# Mutating a nanobody against a DUF4258 protein

The target is a bacterial DUF4258 domain-containing protein, or possibly one domain of it. The site combines a patch of strands with neighboring loops, and the binder is a nanobody, numbered sequentially along its chain. All structures and binding outcomes here come from computation rather than experiment.

Target sequence: MHQRKISADEIKEVLTEGEIIEEYPGDRPFQTRLLLGYTKKGRSLHTVVAVGPEAPMLWVITVYEPDPKEWEEGLKKRRKEQ

Starting nanobody: QVQLVESGGGLVQAGGSLRLSCTASGRTLSNFAVAWFRQAPGKEREFLATVFVSIGLIYYMDSVKGRFTISRDKGKNTVYLQMDSLKPEDTAVYYCTARDVRGGPEYYWGQGTQVTVSS

In silico complex, binder last:
Amino acid sequence: MHQRKISADEIKEVLTEGEIIEEYPGDRPFQTRLLLGYTKKGRSLHTVVAVGPEAPMLWVITVYEPDPKEWEEGLKKRRKEQ
Amino acid sequence: QVQLVESGGGLVQAGGSLRLSCTASGRTLSNFAVAWFRQAPGKEREFLATVFVSIGLIYYMDSVKGRFTISRDKGKNTVYLQMDSLKPEDTAVYYCTARDVRGGPEYYWGQGTQVTVSS
């Protein structure tokens, strides 16, 4: 499998313009969130961020192109397993 | 499926040290958040420390900061808790837990390992 590299600029685009599609407020001490965003060239990315417990600190934990076999059209909802 | 197994517990004198291990099988921990908890008899389960394995982001509760150190060995699919300067109040069953940060809300738990600190 060949996967294209994801640049810092592309990650910034998702952080700036992306949509939160899943939240896990029960995670402690860092709440994690899953973001969906599109780069300026239309590339679809998922980014997992951790939100710090006190200061408004945000950490990028992982970034990836979502697999359409695992996500419904629109890339916001997980497909049911068969 | 991920199975977690804790080991390294035992009896130790106050001021001593132990290293706990949390070894995973089934899947690698590379996209997991792994945490350590403990529960003493008659007390609620207490969160101690966490690591996001992918980037090494670590947090410690004040009660253990400076005495406990969390680390990871990706090659052995293991997260460690080094416990130094142990006190009798550290006596508890210690548990590791893990959640795939790319996955849904499922948390995996180990069976726990007993740590007893004598004065």

At the start, the nanobody's CDR2 lies against the target's Pro29, Phe30, Trp59 and Ile61, while CDR3 reaches Tyr24, Asp27, Val48, Tyr64 and Arg78. Each candidate makes one nanobody mutation in the best design so far and is compared with that design.

## Arg102→Gly

Following Arg102→Gly, the complex is predicted to be more stable. This CDR3 arginine packs against the target's Thr62 and Tyr64 and makes a backbone hydrogen bond to Arg78, whereas glycine only grazes Tyr64 and Arg78.

Elsewhere, the nanobody's Phe47 gains contact with the target's Arg28, Val101 with Ile61, and Tyr107 with the Gly26 backbone. The nanobody's Thr50 loses Pro29, and its Phe52 and Arg99 lose Thr32. The benefit may come from this resettling, or from removing a positive charge near Arg78. Gly102 is carried forward.

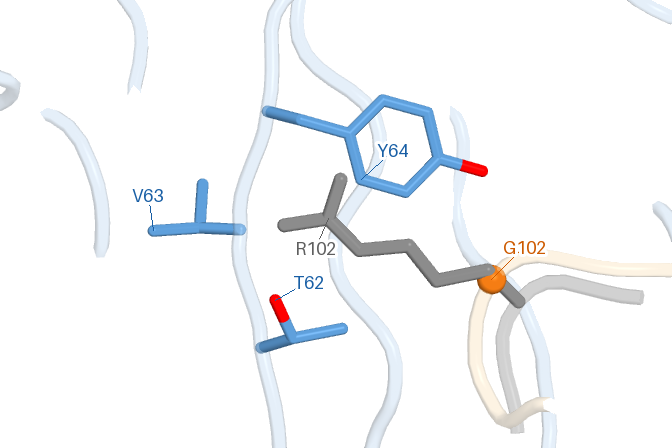
Arg102→Gly beside the target's Thr62, Val63 and Tyr64, with the old side chain gray, the new one orange and target residues blue. Only one of the repeated predictions is pictured each time, with dashes for its possible hydrogen bonds; the description keeps to bonds found in a majority of the models.

## Gly103→Leu

Gly103→Leu, applied to this nanobody, yields a looser predicted binder. Both residues at this CDR3 position make a backbone hydrogen bond to the target's Arg78, so the contacts do not explain the decline. Glycine stays.

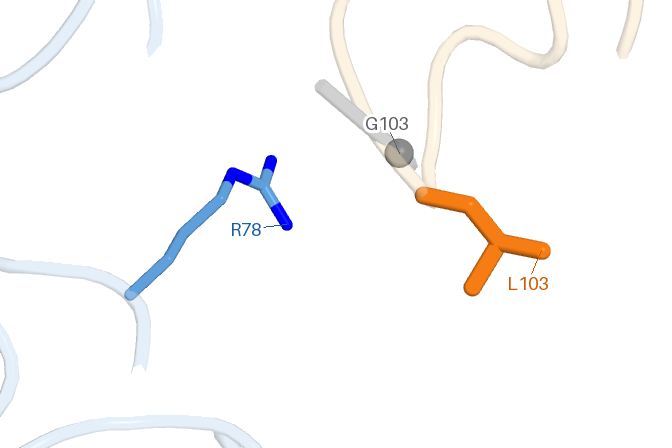
Gly103→Leu beside the target's Arg78.

## Gly103→Thr

In a word, the prediction for Gly103→Thr is worse. Threonine is smaller and more polar than leucine, but it too keeps the backbone bond to the target's Arg78 and adds no contact. It is set aside.

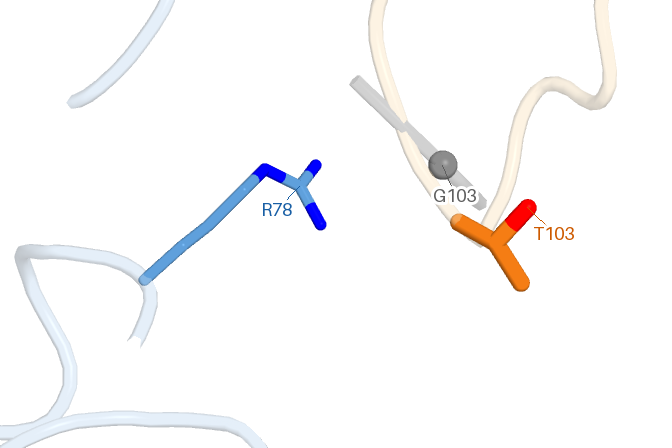
Gly103→Thr with the target's Arg78.

## Arg99→Phe

Arg99→Phe is a large predicted loss for binding. In CDR3, Arg99 rests against the target's Tyr24 and forms a salt bridge with Asp27. Phenylalanine cannot pair with that acidic group, which may be why no reliable pose emerges. Arginine remains.

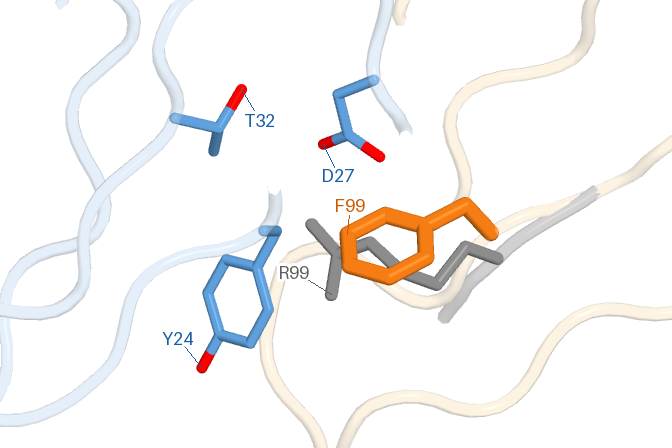
Arg99→Phe laid onto the earlier design's pose, with the target's Tyr24, Asp27 and Thr32.

## Val101→Ile

Checked in silico, Val101→Ile looks like a major downgrade. This CDR3 valine packs against the target's Val48 and Ile61, while the isoleucine candidate cannot be placed with confidence. Isoleucine is only one carbon larger, suggesting a snug fit, and valine is kept.

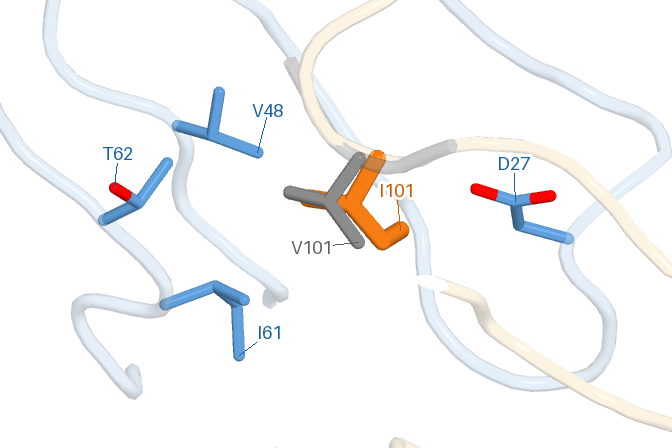
Val101→Ile among the target's Asp27, Val48, Ile61 and Thr62.

## Gly103→Ile

Following Gly103→Ile, the target is expected to be bound less well, and the mutation is dropped. The backbone bond to the target's Arg78 again survives. With three different side chains all faring worse, CDR3 may need a backbone shape here that glycine adopts most easily.

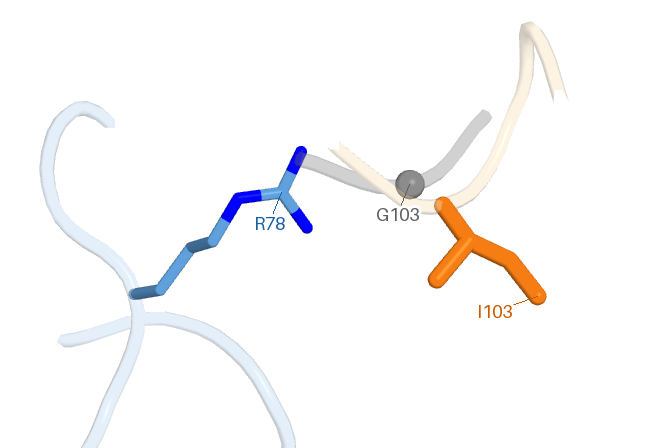
Gly103→Ile next to the target's Arg78.

## Arg99→Trp

Following Arg99→Trp, the modelled complex is far less stable, with no dependable pose. Tryptophan offers a broad ring that could in principle meet the target's Tyr24, but no charge for Asp27. Aromatic bulk appears to be a poor substitute for the salt bridge, so Arg99 stays.

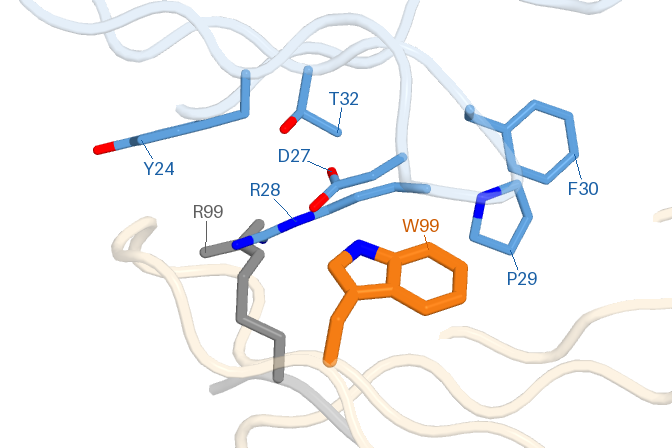
Arg99→Trp with the target's Tyr24, Asp27, Arg28, Pro29, Phe30 and Thr32.

## Leu57→Val

Leu57→Val yields a much looser predicted binder and is discarded. In CDR2, leucine lies against the rings of the target's Phe30 and Trp59; with valine, the pose becomes uncertain. Valine is also hydrophobic, but may be too short to reach them.

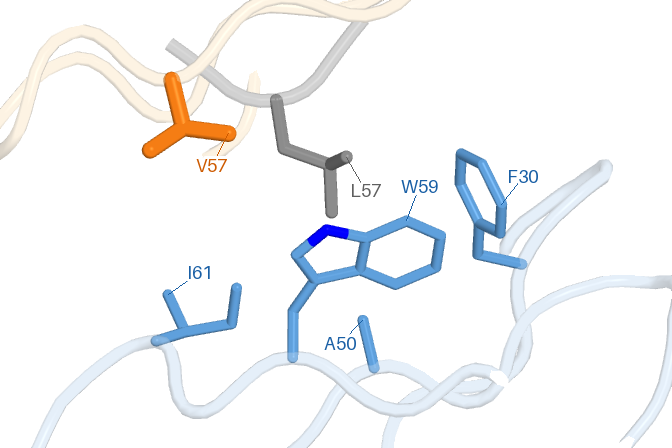
Leu57→Val near the target's Phe30, Ala50, Trp59 and Ile61.

## Leu57→Phe

Summed up in a word, the computed outcome of Leu57→Phe is worse. Phenylalanine gives up leucine's packing on the target's Phe30 and Trp59 and finds no lasting contact of its own.

Its neighbors shift too. The nanobody's Phe52 trades the target's Phe30 and Ala50 for Thr32, its Tyr59 loses Pro53, and its Thr50 picks up Arg28 and Pro29. Together with the valine result, this suggests that the patch selects for shape as well as hydrophobicity. Leucine is retained.

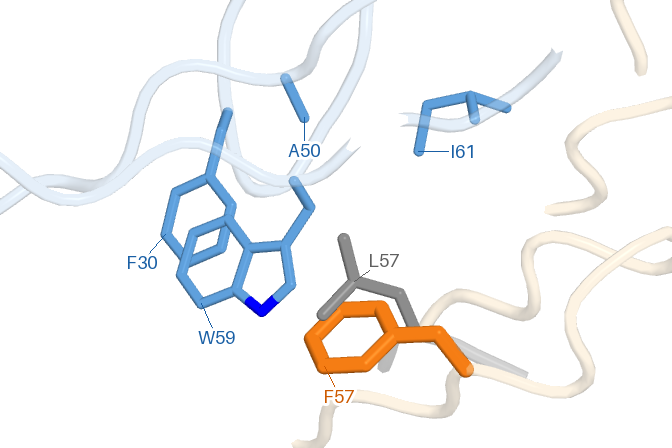
Leu57→Phe near the target's Phe30, Ala50, Trp59 and Ile61.

## Gly102→Tyr

Gly102→Tyr is a predicted gain for binding. Where glycine only brushes the target's Tyr64 and Arg78, tyrosine packs against Thr62 and Tyr64, hydrogen-bonds to Thr62 and restores the backbone bond to Arg78.

The position evidently has room for a large residue. Tyrosine may suit it by recovering the original arginine's contacts, and adding a polar one, without the positive charge. This candidate becomes the best design so far.

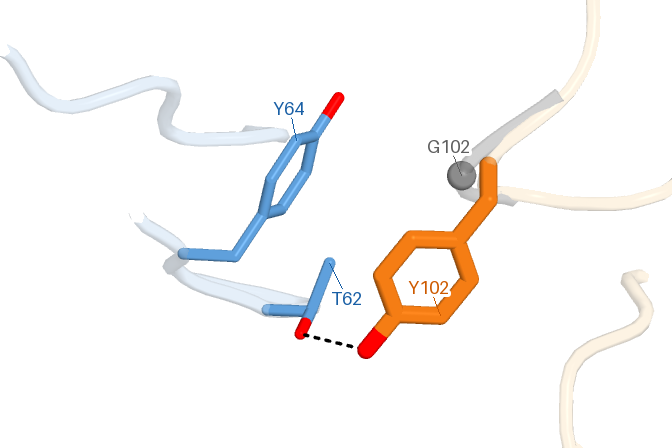
Gly102→Tyr with the target's Thr62 and Tyr64.

## Tyr59→Arg

Tested in silico, Tyr59→Arg looks like a severe downgrade. This CDR2 tyrosine sits against the target's Pro29, Phe30 and Pro53, nonpolar rings that pair well with an aromatic face. Flexible, charged arginine probably matches them poorly, and it gives no trustworthy pose. Tyrosine stays.

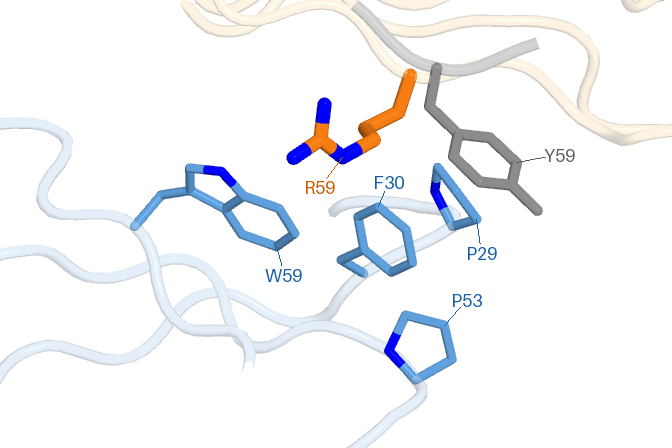
Tyr59→Arg among the target's Pro29, Phe30, Pro53 and Trp59.

## Ala33→Tyr

Following Ala33→Tyr, the target is predicted to be bound far better. Alanine, in CDR1, hardly reaches the target's Asp27. Tyrosine packs along Asp27 and Arg28 and hydrogen-bonds to the Arg28 backbone. It seems to fill unused space beside this loop while finding a polar partner, and it is carried forward.

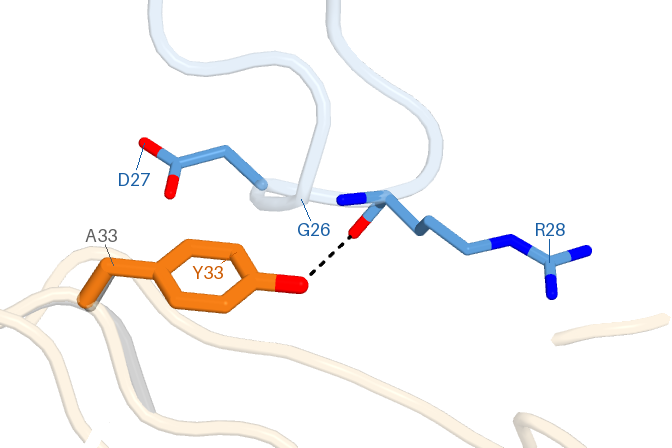
Ala33→Tyr beside the target's Gly26, Asp27 and Arg28.

## Arg99→Glu

Following Arg99→Glu, the complex is predicted to be much less stable, and no convincing pose remains. Glutamate replaces the residue that packs on the target's Tyr24 and pairs with Asp27, and its negative charge would likely repel that aspartate. Every substitution tried here removes the positive charge and fares much worse, so arginine is kept.

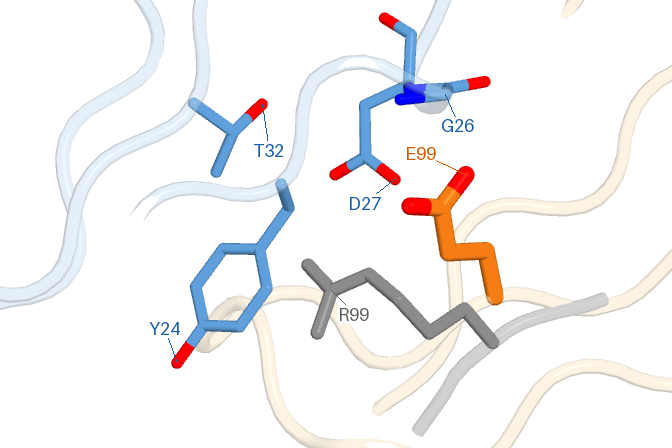
Arg99→Glu laid onto the earlier design's pose, with the target's Tyr24, Gly26, Asp27 and Thr32.

## Val101→Lys

Val101→Lys produces a far looser binder in the model, with no well-defined pose. Lysine would bring a long, charged chain to where valine meets the target's nonpolar Val48 and Ile61. Since uncharged isoleucine also fares badly, size may matter as much as charge. Val101 remains.

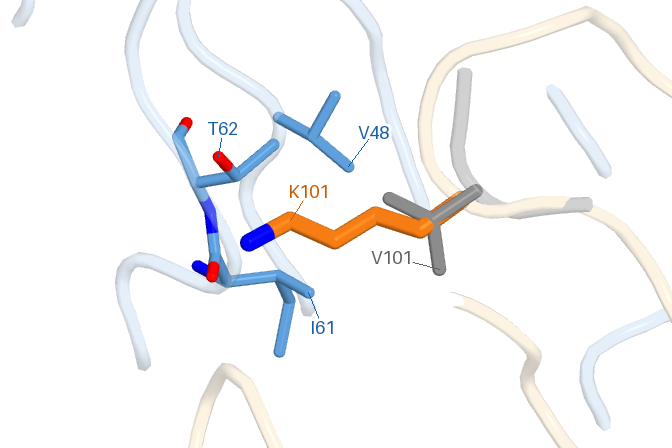
Val101→Lys laid onto the earlier design's pose, with the target's Val48, Ile61 and Thr62.

## Gly104→Trp

The one-word prediction for Gly104→Trp is worse. This CDR3 glycine only skims the target's Glu22, Tyr24 and Arg78. Tryptophan packs against Arg78, and the nanobody's Pro105 gains contact with Tyr24. The added contacts leave the decline unexplained, though the loop may pay for losing glycine's flexibility. The mutation is not kept.

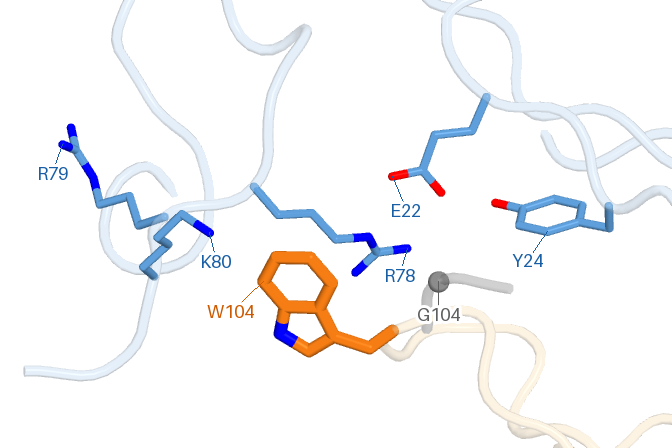
Gly104→Trp among the target's Glu22, Tyr24, Arg78, Arg79 and Lys80.

## Tyr107→Leu

Tyr107→Leu is a heavy loss for predicted binding. This CDR3 tyrosine packs on the target's Gly26 and hydrogen-bonds to the backbone of Gly26 and Asp27, as well as the Asp27 side chain. Leucine holds no consistent contact, plausibly because it lacks both the reach and the hydroxyl. Tyrosine is retained.

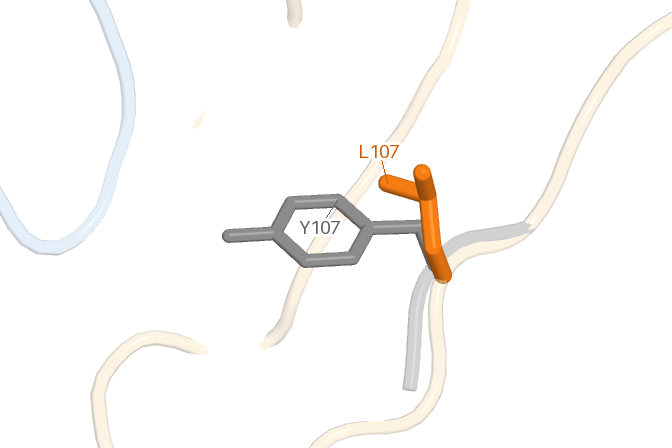
Tyr107→Leu with the old binder laid onto the new pose, where no target residue is close enough to be drawn.

## Tyr33→Gly

Checked in silico, Tyr33→Gly looks like a steep downgrade. It removes the ring that lies along the target's Asp27 and Arg28 and bonds to the Arg28 backbone, and the pose is no longer reliable. Alanine supports a pose with little contact, so glycine may additionally loosen the nanobody's own backbone. Tyr33 stays.

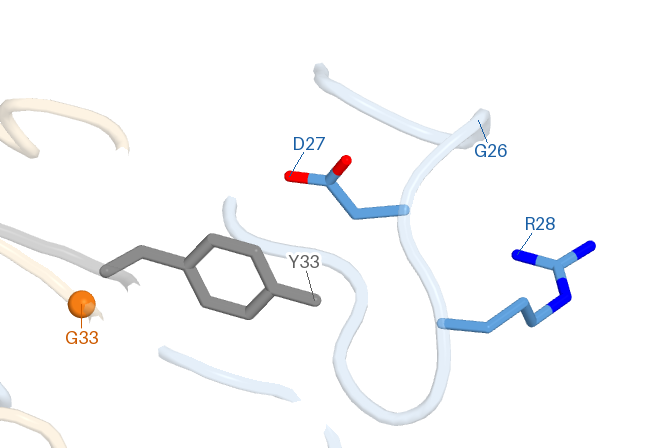
Tyr33→Gly beside the target's Gly26, Asp27 and Arg28.

## The final design

The best design overall carries Ala33→Tyr and Arg102→Tyr, the latter reached by way of glycine. It is predicted to bind far better than the starting nanobody, with a confidently modelled interface.

Final nanobody: QVQLVESGGGLVQAGGSLRLSCTASGRTLSNFYVAWFRQAPGKEREFLATVFVSIGLIYYMDSVKGRFTISRDKGKNTVYLQMDSLKPEDTAVYYCTARDVYGGPEYYWGQGTQVTVSS

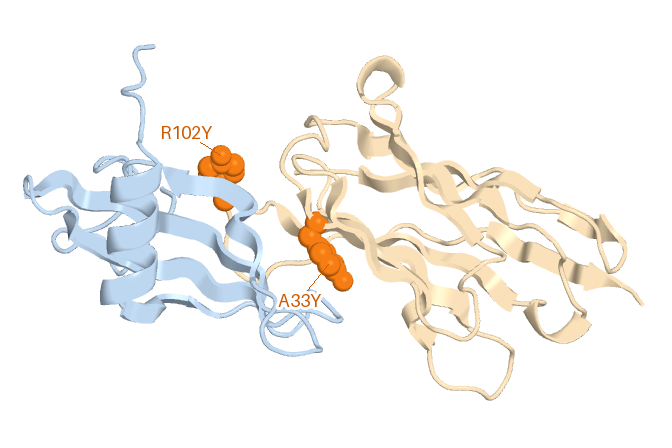
The whole final complex, with the target pale blue, the nanobody pale orange and the side chains that differ from the start as orange spheres.

## What this target wants from a binder

The predictions favor surrounding the target's Gly26–Arg28 loop with polar partners: the nanobody's Arg99 for a salt bridge to Asp27, and Tyr33 and Tyr107 for packing and hydrogen bonds. A further tyrosine at nanobody position 102 suits the target's Thr62 and Tyr64.

On the nonpolar surface, they favor closely fitted side chains: the nanobody's Leu57 against the target's Phe30 and Trp59, aromatic Tyr59 against Pro29, Phe30 and Pro53, and compact Val101 against Val48 and Ile61. The nanobody's Phe47, Thr50, Phe52 and Ile55 also pack at the interface, but are untested.

The predictions argue against removing the positive charge at nanobody position 99, placing charges at 59 or 101, resizing 57 or 101, and giving up the tyrosines at 33 and 107. They also favor leaving Gly103 and Gly104 alone, since every larger residue tried there fares worse, even when it adds contact.